# Nanobody design against a Ruegeria antibiotic biosynthesis monooxygenase family protein

Target sequence: MSHFGLIPRDYGNKNSKMSFWTLLMIKVPAEKAKQTAEAFIHRNIIEECADAIPGFRHGELMVSHEGDGQLCVMCNWTDKAAYEQWVASPIRDKQNVDALGFLTEKGYEATDMHTLMFDSLHTVAQK

Starting nanobody, numbered sequentially rather than by an antibody scheme: DVQLVESGGGLVQPGGSLRLSCAASESISSANFLAWYRQGPGEQRELVAVIFRDGSTSYADSVKGRFTISRDNAKNMVYLLMSNLRPEDTAVYYCNRDGRGPWGQGTQVTVSS

Folding the sequences together gives this model.
């Protein structure tokens, strides 16, 4: 899952902000990206997760700046166990069924749908 | 293109079990998801079960607890174990990789007393 070699100087840092990230990558036809994003927003995909899982911290729905149909739901969790609680949730089951049902009903071929997972190793915030 | 061939359907009594199989023509190990759909008479195709690359699964409410999707990457096979079957499970069942066409011919499951 790593894209490149990682040599963090702060590996093992006791920073209390270390956390877990997931990136749900969904690629659809470029001309359908806006409609798909609007459907996700209308369905409250991120809001339901935030309401259901105490260890959920932050989520964003993002669309590729290049206009190539790539969407991403980027979520931050207190730890991997929080994400695993979401994976086991019946709310997530319903969301997955609805999303894949929508794509099938519209005849879209999702060319890629997968989750990337990251441990946060070093965080810098301005201020 | 990946070809998917469904098998294992048949006539079964209510409460019975069936195991559906889906043979893929190419490796499924890199699939983002593998899924079973079904289409009943006069109905739209509906998703029944999905298994993702990370091994997590999701099920339609109507089958949760009764159906189990699984995969065998070494054999390029996807399975649907159906138990406690009901008349409303009667449908043609299709497997699918990544939401892509073309769809196979499916396998008929008929649950009737």
């Amino acid at each position: 899952m790593s894209h490149f070699g990682l040599i963090p100087r702060d590996y093992g840092n006791k920073n209390s902000k270390m956390s877990f990230w997931t990136l749900l990558m969904i690629k659809v036809p470029a001309e359908k990206a806006k409609q798909t994003a609007e459907a996700f927003i209308h369905r409250n995909i991120i809001e339901e997760c935030a309401d259901a899982i105490p260890g959920f911290r932050h989520g964003e729905l993002m669309v590729s700046h290049e206009g190539d149909g790539q969407l991403c739901v980027m979520c931050n969790w207190t730890d991997k166990a929080a994400y695993e609680q979401w994976v086991a949730s019946p709310i997530r089951d319903k969301q997955n069924v609805d999303a894949l049902g929508f794509l099938t009903e519209k005849g879209y071929e999702a060319t890629d749908m997968h989750t990337l997972m990251f441990d946060s190793l070093h965080t810098v915030a301005q201020k | 293109d990946v070809q998917l061939v469904e098998s294992g359907g048949g006539l079964v009594q209510p409460g019975g079990s069936l195991r559906l199989s889906c043979a893929a023509s190419e490796s499924i190990s890199s699939a983002n998801f593998l899924a079973w759909y079904r289409q009943g008479p006069g109905e739209q195709r509906e998703l029944v079960a999905v298994i993702f690359r990370d091994g997590s699964t999701s099920y339609a409410d109507s089958v949760k607890g009764r159906f189990t999707i699984s995969r065998d990457n070494a054999k390029n096979m996807v399975y649907l174990l159906m138990s406690n079957l009901r008349p409303e499970d009667t449908a043609v069942y299709y497997c699918n990789r990544d939401g892509r066409g073309p769809w196979g011919q499916g396998t008929q499951v008929t649950v009737s007393s």

All structures and binding effects here are computed predictions, not measurements.

## Step 1

With F to Y at position 33 and Y to R at position 59, is the binder predicted to bind worse?

No, far better, and both replacements are carried forward. In CDR1, Y33 keeps the old ring's packing on target L100 and M113 and adds a hydrogen bond to T111. Binder D98 also gains a backbone hydrogen bond with T111. Position 59, in CDR2, only grazes target D93 and V97 either way. The added hydroxyl is a plausible cause, though the replacements are not separated.

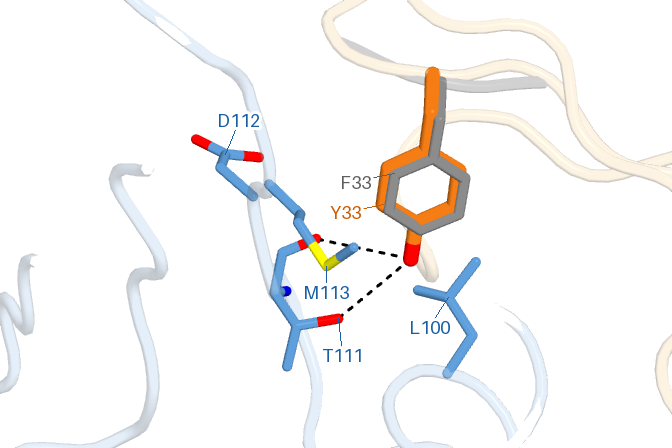
F to Y at position 33 beside target L100, T111 and M113, with the old side chain gray, the new one orange and target residues blue. These views use one predicted model apiece and draw its polar contacts as dashes; a bond that most other predictions lack is treated as absent in the text.

## Step 2

Should Y to W at position 33 with G to P at position 99 be considered a predicted downgrade from the best design so far?

Yes, a large one, with no reliable pose. W lacks the hydroxyl that Y33 offers target T111, while proline restricts the CDR3 backbone where G99 brushes target Y108 through T111. Either could disturb the fit.

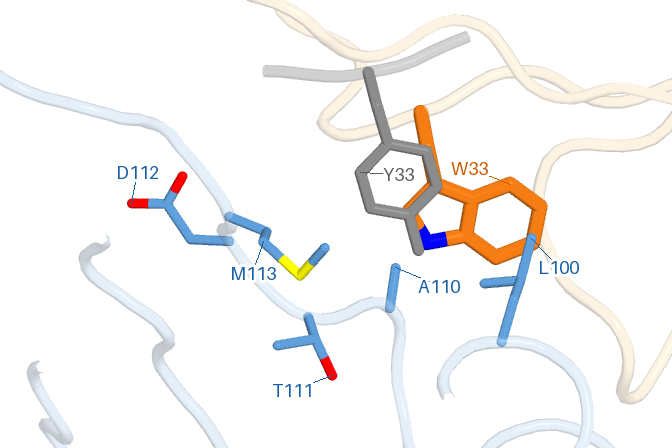
Y to W at position 33 near target L100, T111 and M113.

## Step 3

Is a gain, a loss or no change expected from D to G at position 54 with R to T at position 59?

A large loss, and the binder cannot be placed confidently. Both original CDR2 residues touch the target only lightly, D54 at Y83 and M117, and R59 at D93 and V97, so the contacts do not explain the drop.

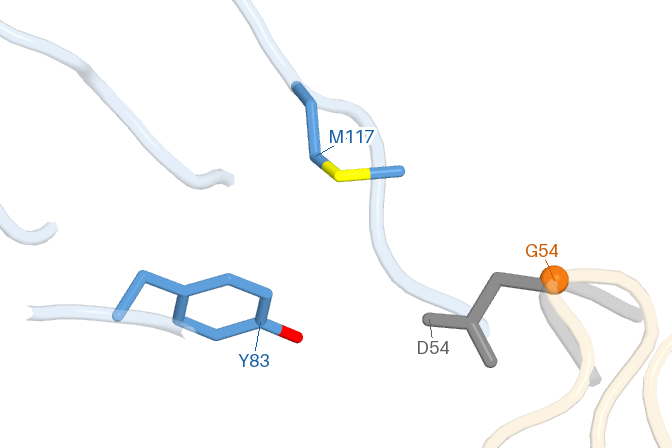
D to G at position 54, laid onto the earlier pose near target Y83 and M117.

## Step 4

Could Y to F at position 33 with R to N at position 100 cost the binder some of its predicted grip?

Yes, the modelled grip loosens greatly. F33 keeps target L100 but loses M113 and the T111 hydrogen bond, and binder N32 leaves target H114. In CDR3, N100 packs on target A110 as arginine did and adds a hydrogen bond to its backbone, apparently too little to compensate.

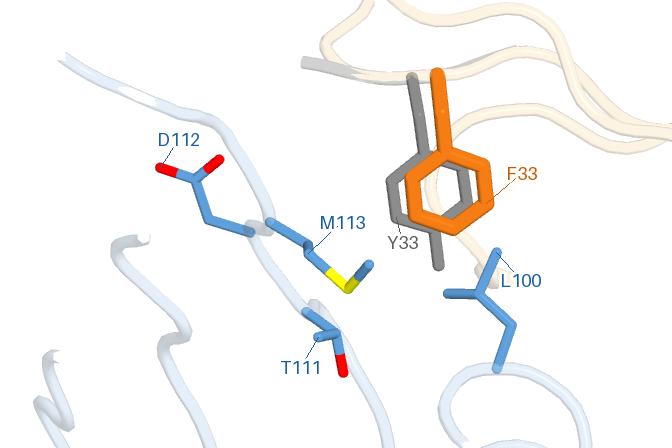
Y to F at position 33 beside target L100, T111 and M113.

## Step 5

Would F to Q at position 52 with S to R at position 56 make the binder better?

Probably not; it looks far worse, with no dependable pose. Glutamine removes the CDR2 ring that packs on target N96 and M113. Binder S56 hydrogen-bonds to target R92, so arginine there could bring like charges together.

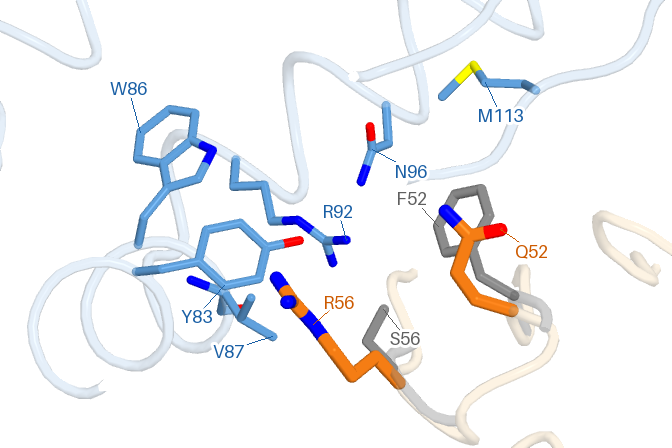
S to R at position 56 and F to Q at position 52, laid onto the earlier pose near target R92, N96 and M113.

## Step 6

Relative to the best design so far, would Y to E at position 33 be expected to raise or lower binding?

Lower it sharply, most likely, and no convincing pose emerges. This lone replacement swaps the ring against target L100 and M113 for a carboxylate. Burying a charge against nonpolar side chains is costly, which probably explains the result.

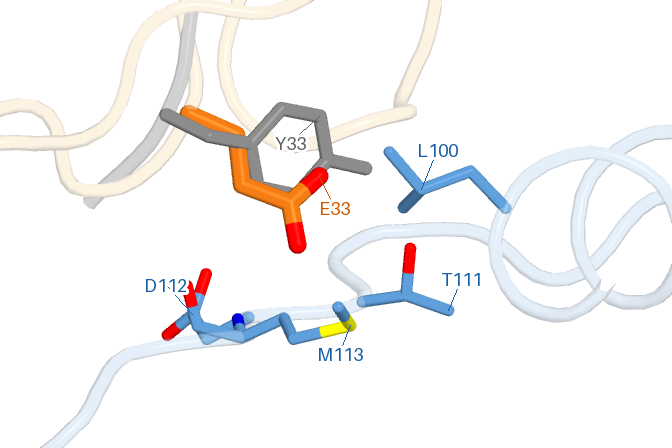
Y to E at position 33, laid onto the earlier pose near target L100, T111 and M113.

## Step 7

With R to L at both positions 53 and 59, is the binder going to bind worse in the prediction?

Yes, far worse. Binder R53 packs on target H114 and R59 skims D93 and V97, but the variant adopts a different pose in which neither leucine makes steady contact. Losing positive charge near the target's aspartates may contribute.

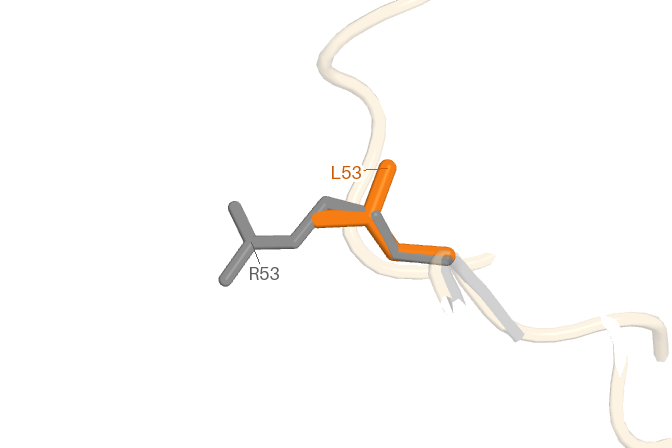
R to L at position 53, with the old binder laid onto the new pose and no target residue close enough to draw.

## Step 8

Does Y to H at position 33 count as a predicted downgrade?

Yes, a plain downgrade. H33 still packs on target L100 but loses M113 and the hydrogen bond to T111. The smaller, more polar ring seems unable to span the site as tyrosine does.

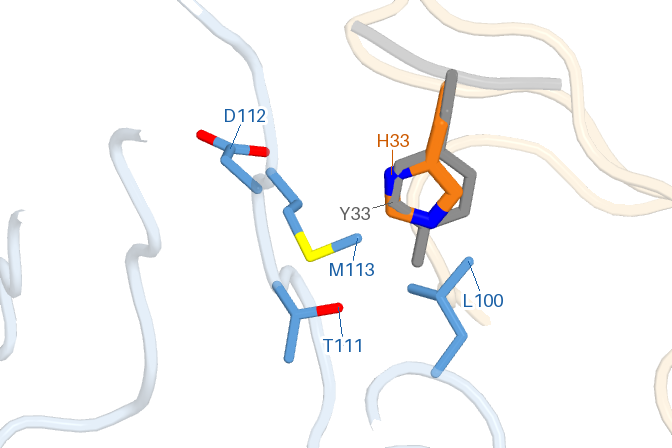
Y to H at position 33 beside target L100, T111 and M113.

## Step 9

For S to Y at position 56 with R to K at position 59, is the forecast a gain, a loss or no change?

A large loss, with the pose left uncertain. Tyrosine may be too bulky where binder S56 hydrogen-bonds to target R92. Lysine preserves the charge near target D93 and seems the milder change, though it is not tested alone.

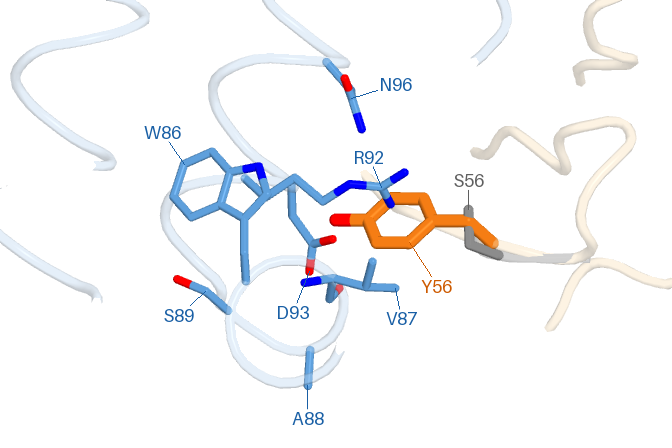
S to Y at position 56, laid onto the earlier pose near target V87, R92 and D93.

## Step 10

Could V to Y at position 50 with S to F at position 56 weaken the modelled grip?

Yes, greatly, and no trustworthy pose is found. In CDR2, V50 rests on target L100 and S56 bonds to target R92. Large rings may crowd both sites, and phenylalanine has no hydroxyl to preserve that hydrogen bond.

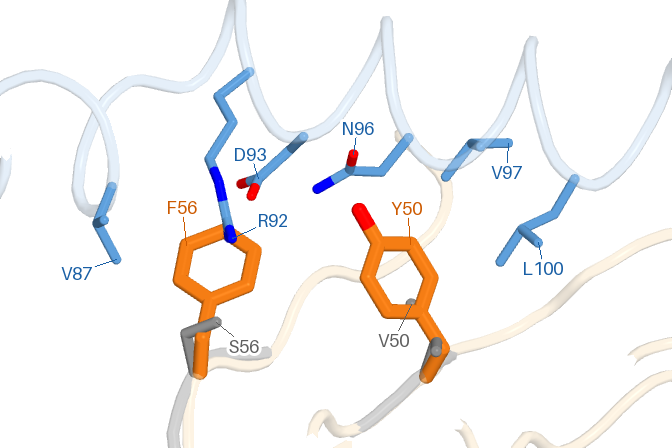
S to F at position 56 and V to Y at position 50, laid onto the earlier pose near target R92 and L100.

## Step 11

Would Y to W at position 33 with F to W at position 52 improve the binder?

Probably not; it looks worse. W33 retains target L100 and M113 and hydrogen-bonds to the T111 backbone, while W52 adds L100 to its packing on target N96 and M113. These contacts do not explain the decline, although two larger rings might strain the fit.

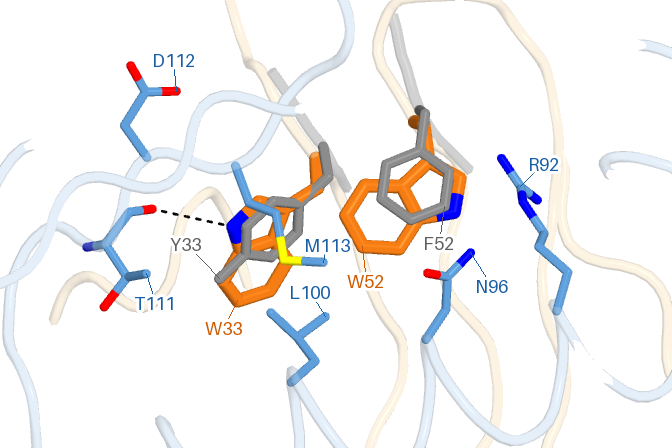
Y to W at position 33 and F to W at position 52 around target N96, L100, T111 and M113.

## Step 12

Would R to L at position 53 with D to T at position 98 be expected to raise or lower binding?

Lower it greatly, most likely, with no reliable placement. Threonine removes the like-charge pairing of binder D98 with target D112, which might seem helpful. However, D98 also makes a backbone hydrogen bond with target T111, and R53 packs on target H114. Disturbing either may outweigh that relief.

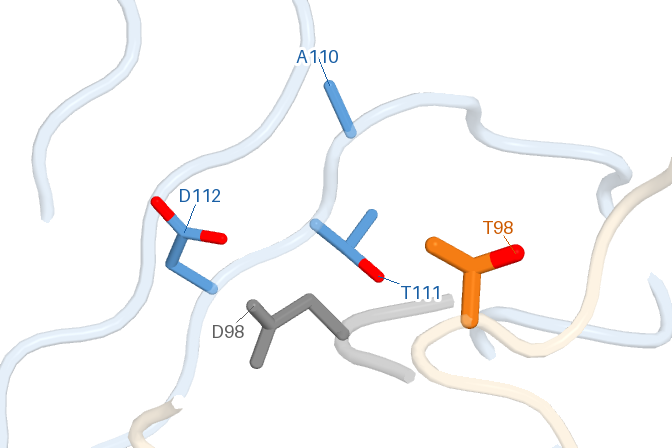
D to T at position 98, laid onto the earlier pose near target A110, T111 and D112.

## Step 13

Is a variant with Y to L at position 33 and S to G at position 58 predicted to bind worse?

Yes, far worse, and its pose is unresolved. Leucine suits target L100 and M113 chemically but cannot hydrogen-bond to T111 through its side chain. Glycine removes the hydroxyl of S58, a CDR2 residue bonded to target D93 and N96. Either loss could matter.

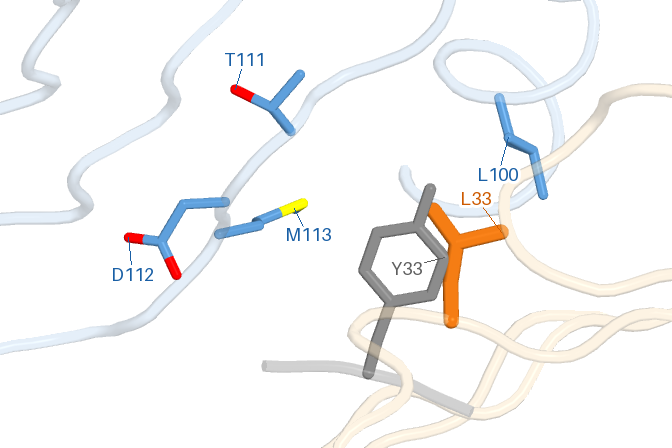
Y to L at position 33 beside target L100, T111 and M113.

## Step 14

Should N to M at position 32 be regarded as a downgrade in predicted binding?

No, an upgrade, and it is carried forward. In CDR1, N32 packs on target H114, whereas M32 lies along A110, T111, D112 and M113. The long, flexible side chain probably covers this stretch better.

The neighbors adjust too. Binder R53 gains a salt bridge with target D112, S58 bonds to target R92, and framework Y37 switches its hydrogen bond from target T104 to the L100 backbone. Binder Y33 loses its bond to target T111, which therefore seems dispensable here, and L47 leaves target L100.

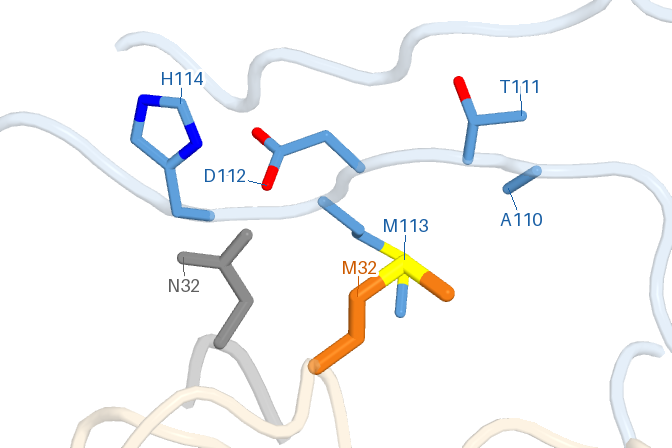
N to M at position 32 along target A110 through H114.

## Step 15

Does S to T at position 56 with G to E at position 101 bring a predicted gain, a loss or no change?

A gain, and both replacements are carried forward. T56 keeps the hydrogen bond to target R92 and adds packing on V87, plausibly through its extra methyl group. Binder R59 now packs on target D93 and forms a salt bridge with it. Position 101, in CDR3, has no steady contact before or after, so its share is unclear.

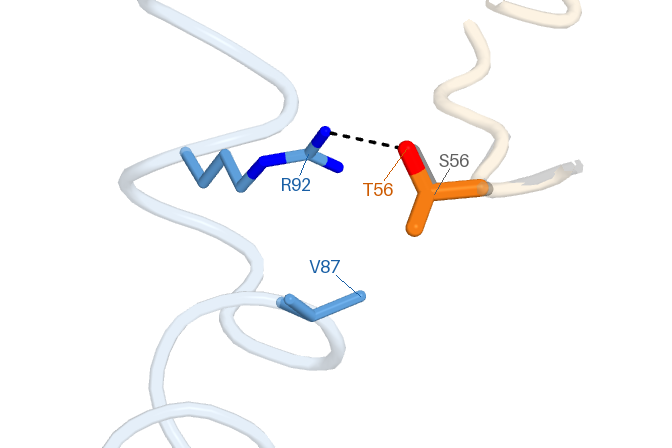
S to T at position 56 beside target V87 and R92.

## Step 16

Could M to N at position 32 with E to G at position 101 loosen the predicted grip?

Yes, greatly. N32 packs on and hydrogen-bonds to target D112 and H114, but gives up methionine's broader coverage. Binder R53 loses its salt bridge with target D112, Y33 leaves target Y108, and Y37 and L47 return to their earlier contacts. This largely reverses step 14, pointing to methionine, although the loss of E101 could contribute without any steady contact.

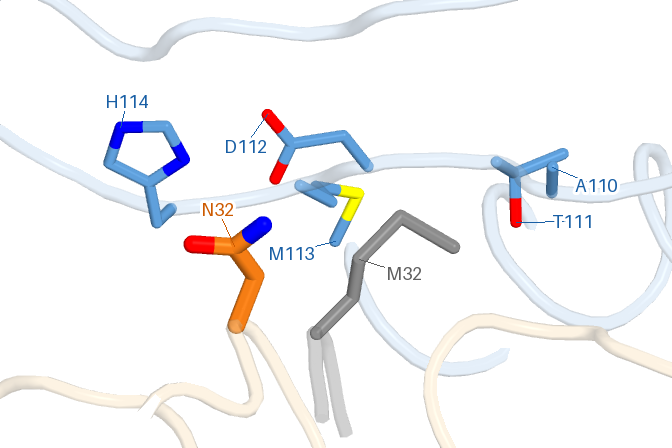
M to N at position 32 along target A110 through H114.

## Step 17

Would T to E at position 57 with E to N at position 101 give a better binder?

Probably not; it looks worse. Position 57, in CDR2, keeps its backbone hydrogen bond to target R92, and position 101 still has no steady partner. However, binder R59 loses its packing and salt bridge with target D93. The new glutamate may compete for R59 or repel D93, but its effect is not isolated.

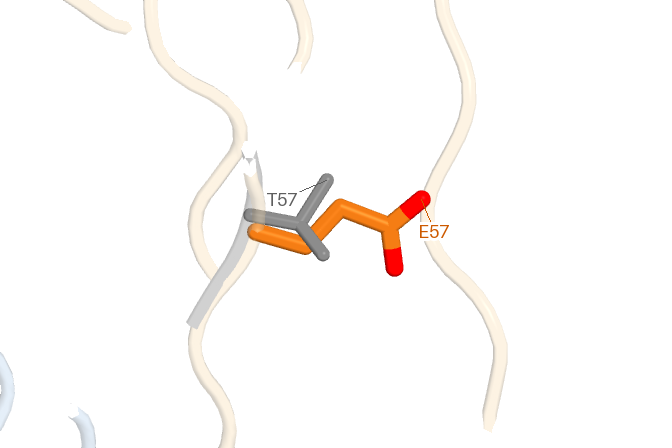
T to E at position 57, with no target residue close enough to draw.

## Step 18

In the best design so far, would Y to E at position 33 be expected to raise or lower binding?

Lower it sharply, most likely, again without a credible pose. Binder Y33 now packs on target L100, Y108 and M113. Even with its T111 hydrogen bond gone, the ring appears important, and a charge suits this nonpolar pocket poorly.

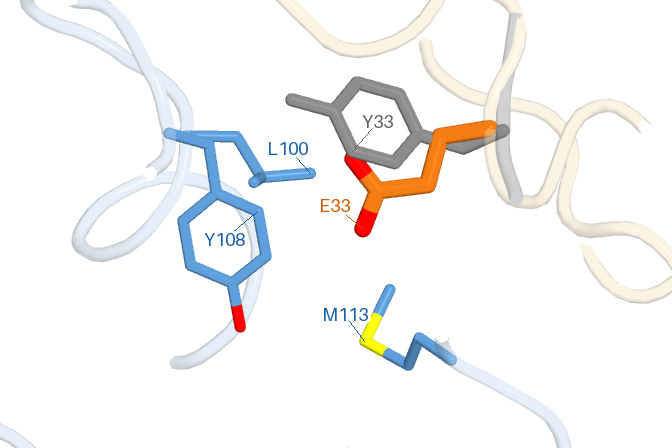
Y to E at position 33, laid onto the earlier pose near target L100, Y108 and M113.

## What this target wants from a binder

The best design overall comes from step 15 and carries M32, Y33, T56, R59 and E101. It is predicted to bind far better than the start, with a confidently modelled interface.

Final sequence: DVQLVESGGGLVQPGGSLRLSCAASESISSAMYLAWYRQGPGEQRELVAVIFRDGTTSRADSVKGRFTISRDNAKNMVYLLMSNLRPEDTAVYYCNRDGREPWGQGTQVTVSS

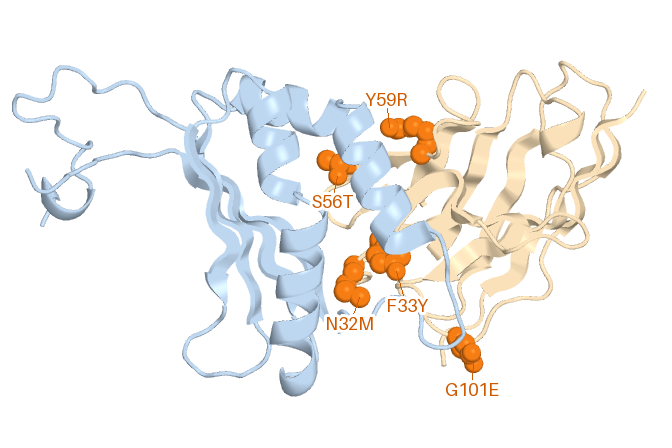
The final complex, with the target pale blue, the binder pale orange and side chains that differ from the start as orange spheres.

The predictions favor nonpolar packing around target L100 and M113, supplied by tyrosine at binder position 33, phenylalanine at 52 and valine at 50. Methionine at 32 extends the coverage along target A110 through M113. Framework Y37 and L47 add contacts with target L100, L103 and V97, and binder R100 bonds to the target A110 backbone.

Near target R92, D93 and N96, they favor small hydroxyl-bearing residues: threonine at binder position 56, which also reaches target V87, and serine at 58. Arginines at binder positions 53 and 59 pair with target D112 and D93. E101 has no clear role.

The clearest things to avoid, by prediction, are glutamate or histidine at binder position 33 and a return to asparagine at 32. Bulky residues at 50, 52 or 56, glutamate at 57, proline at 99 and removal of the arginine at 53 or 59 also look unfavorable, though each is tried only alongside another replacement.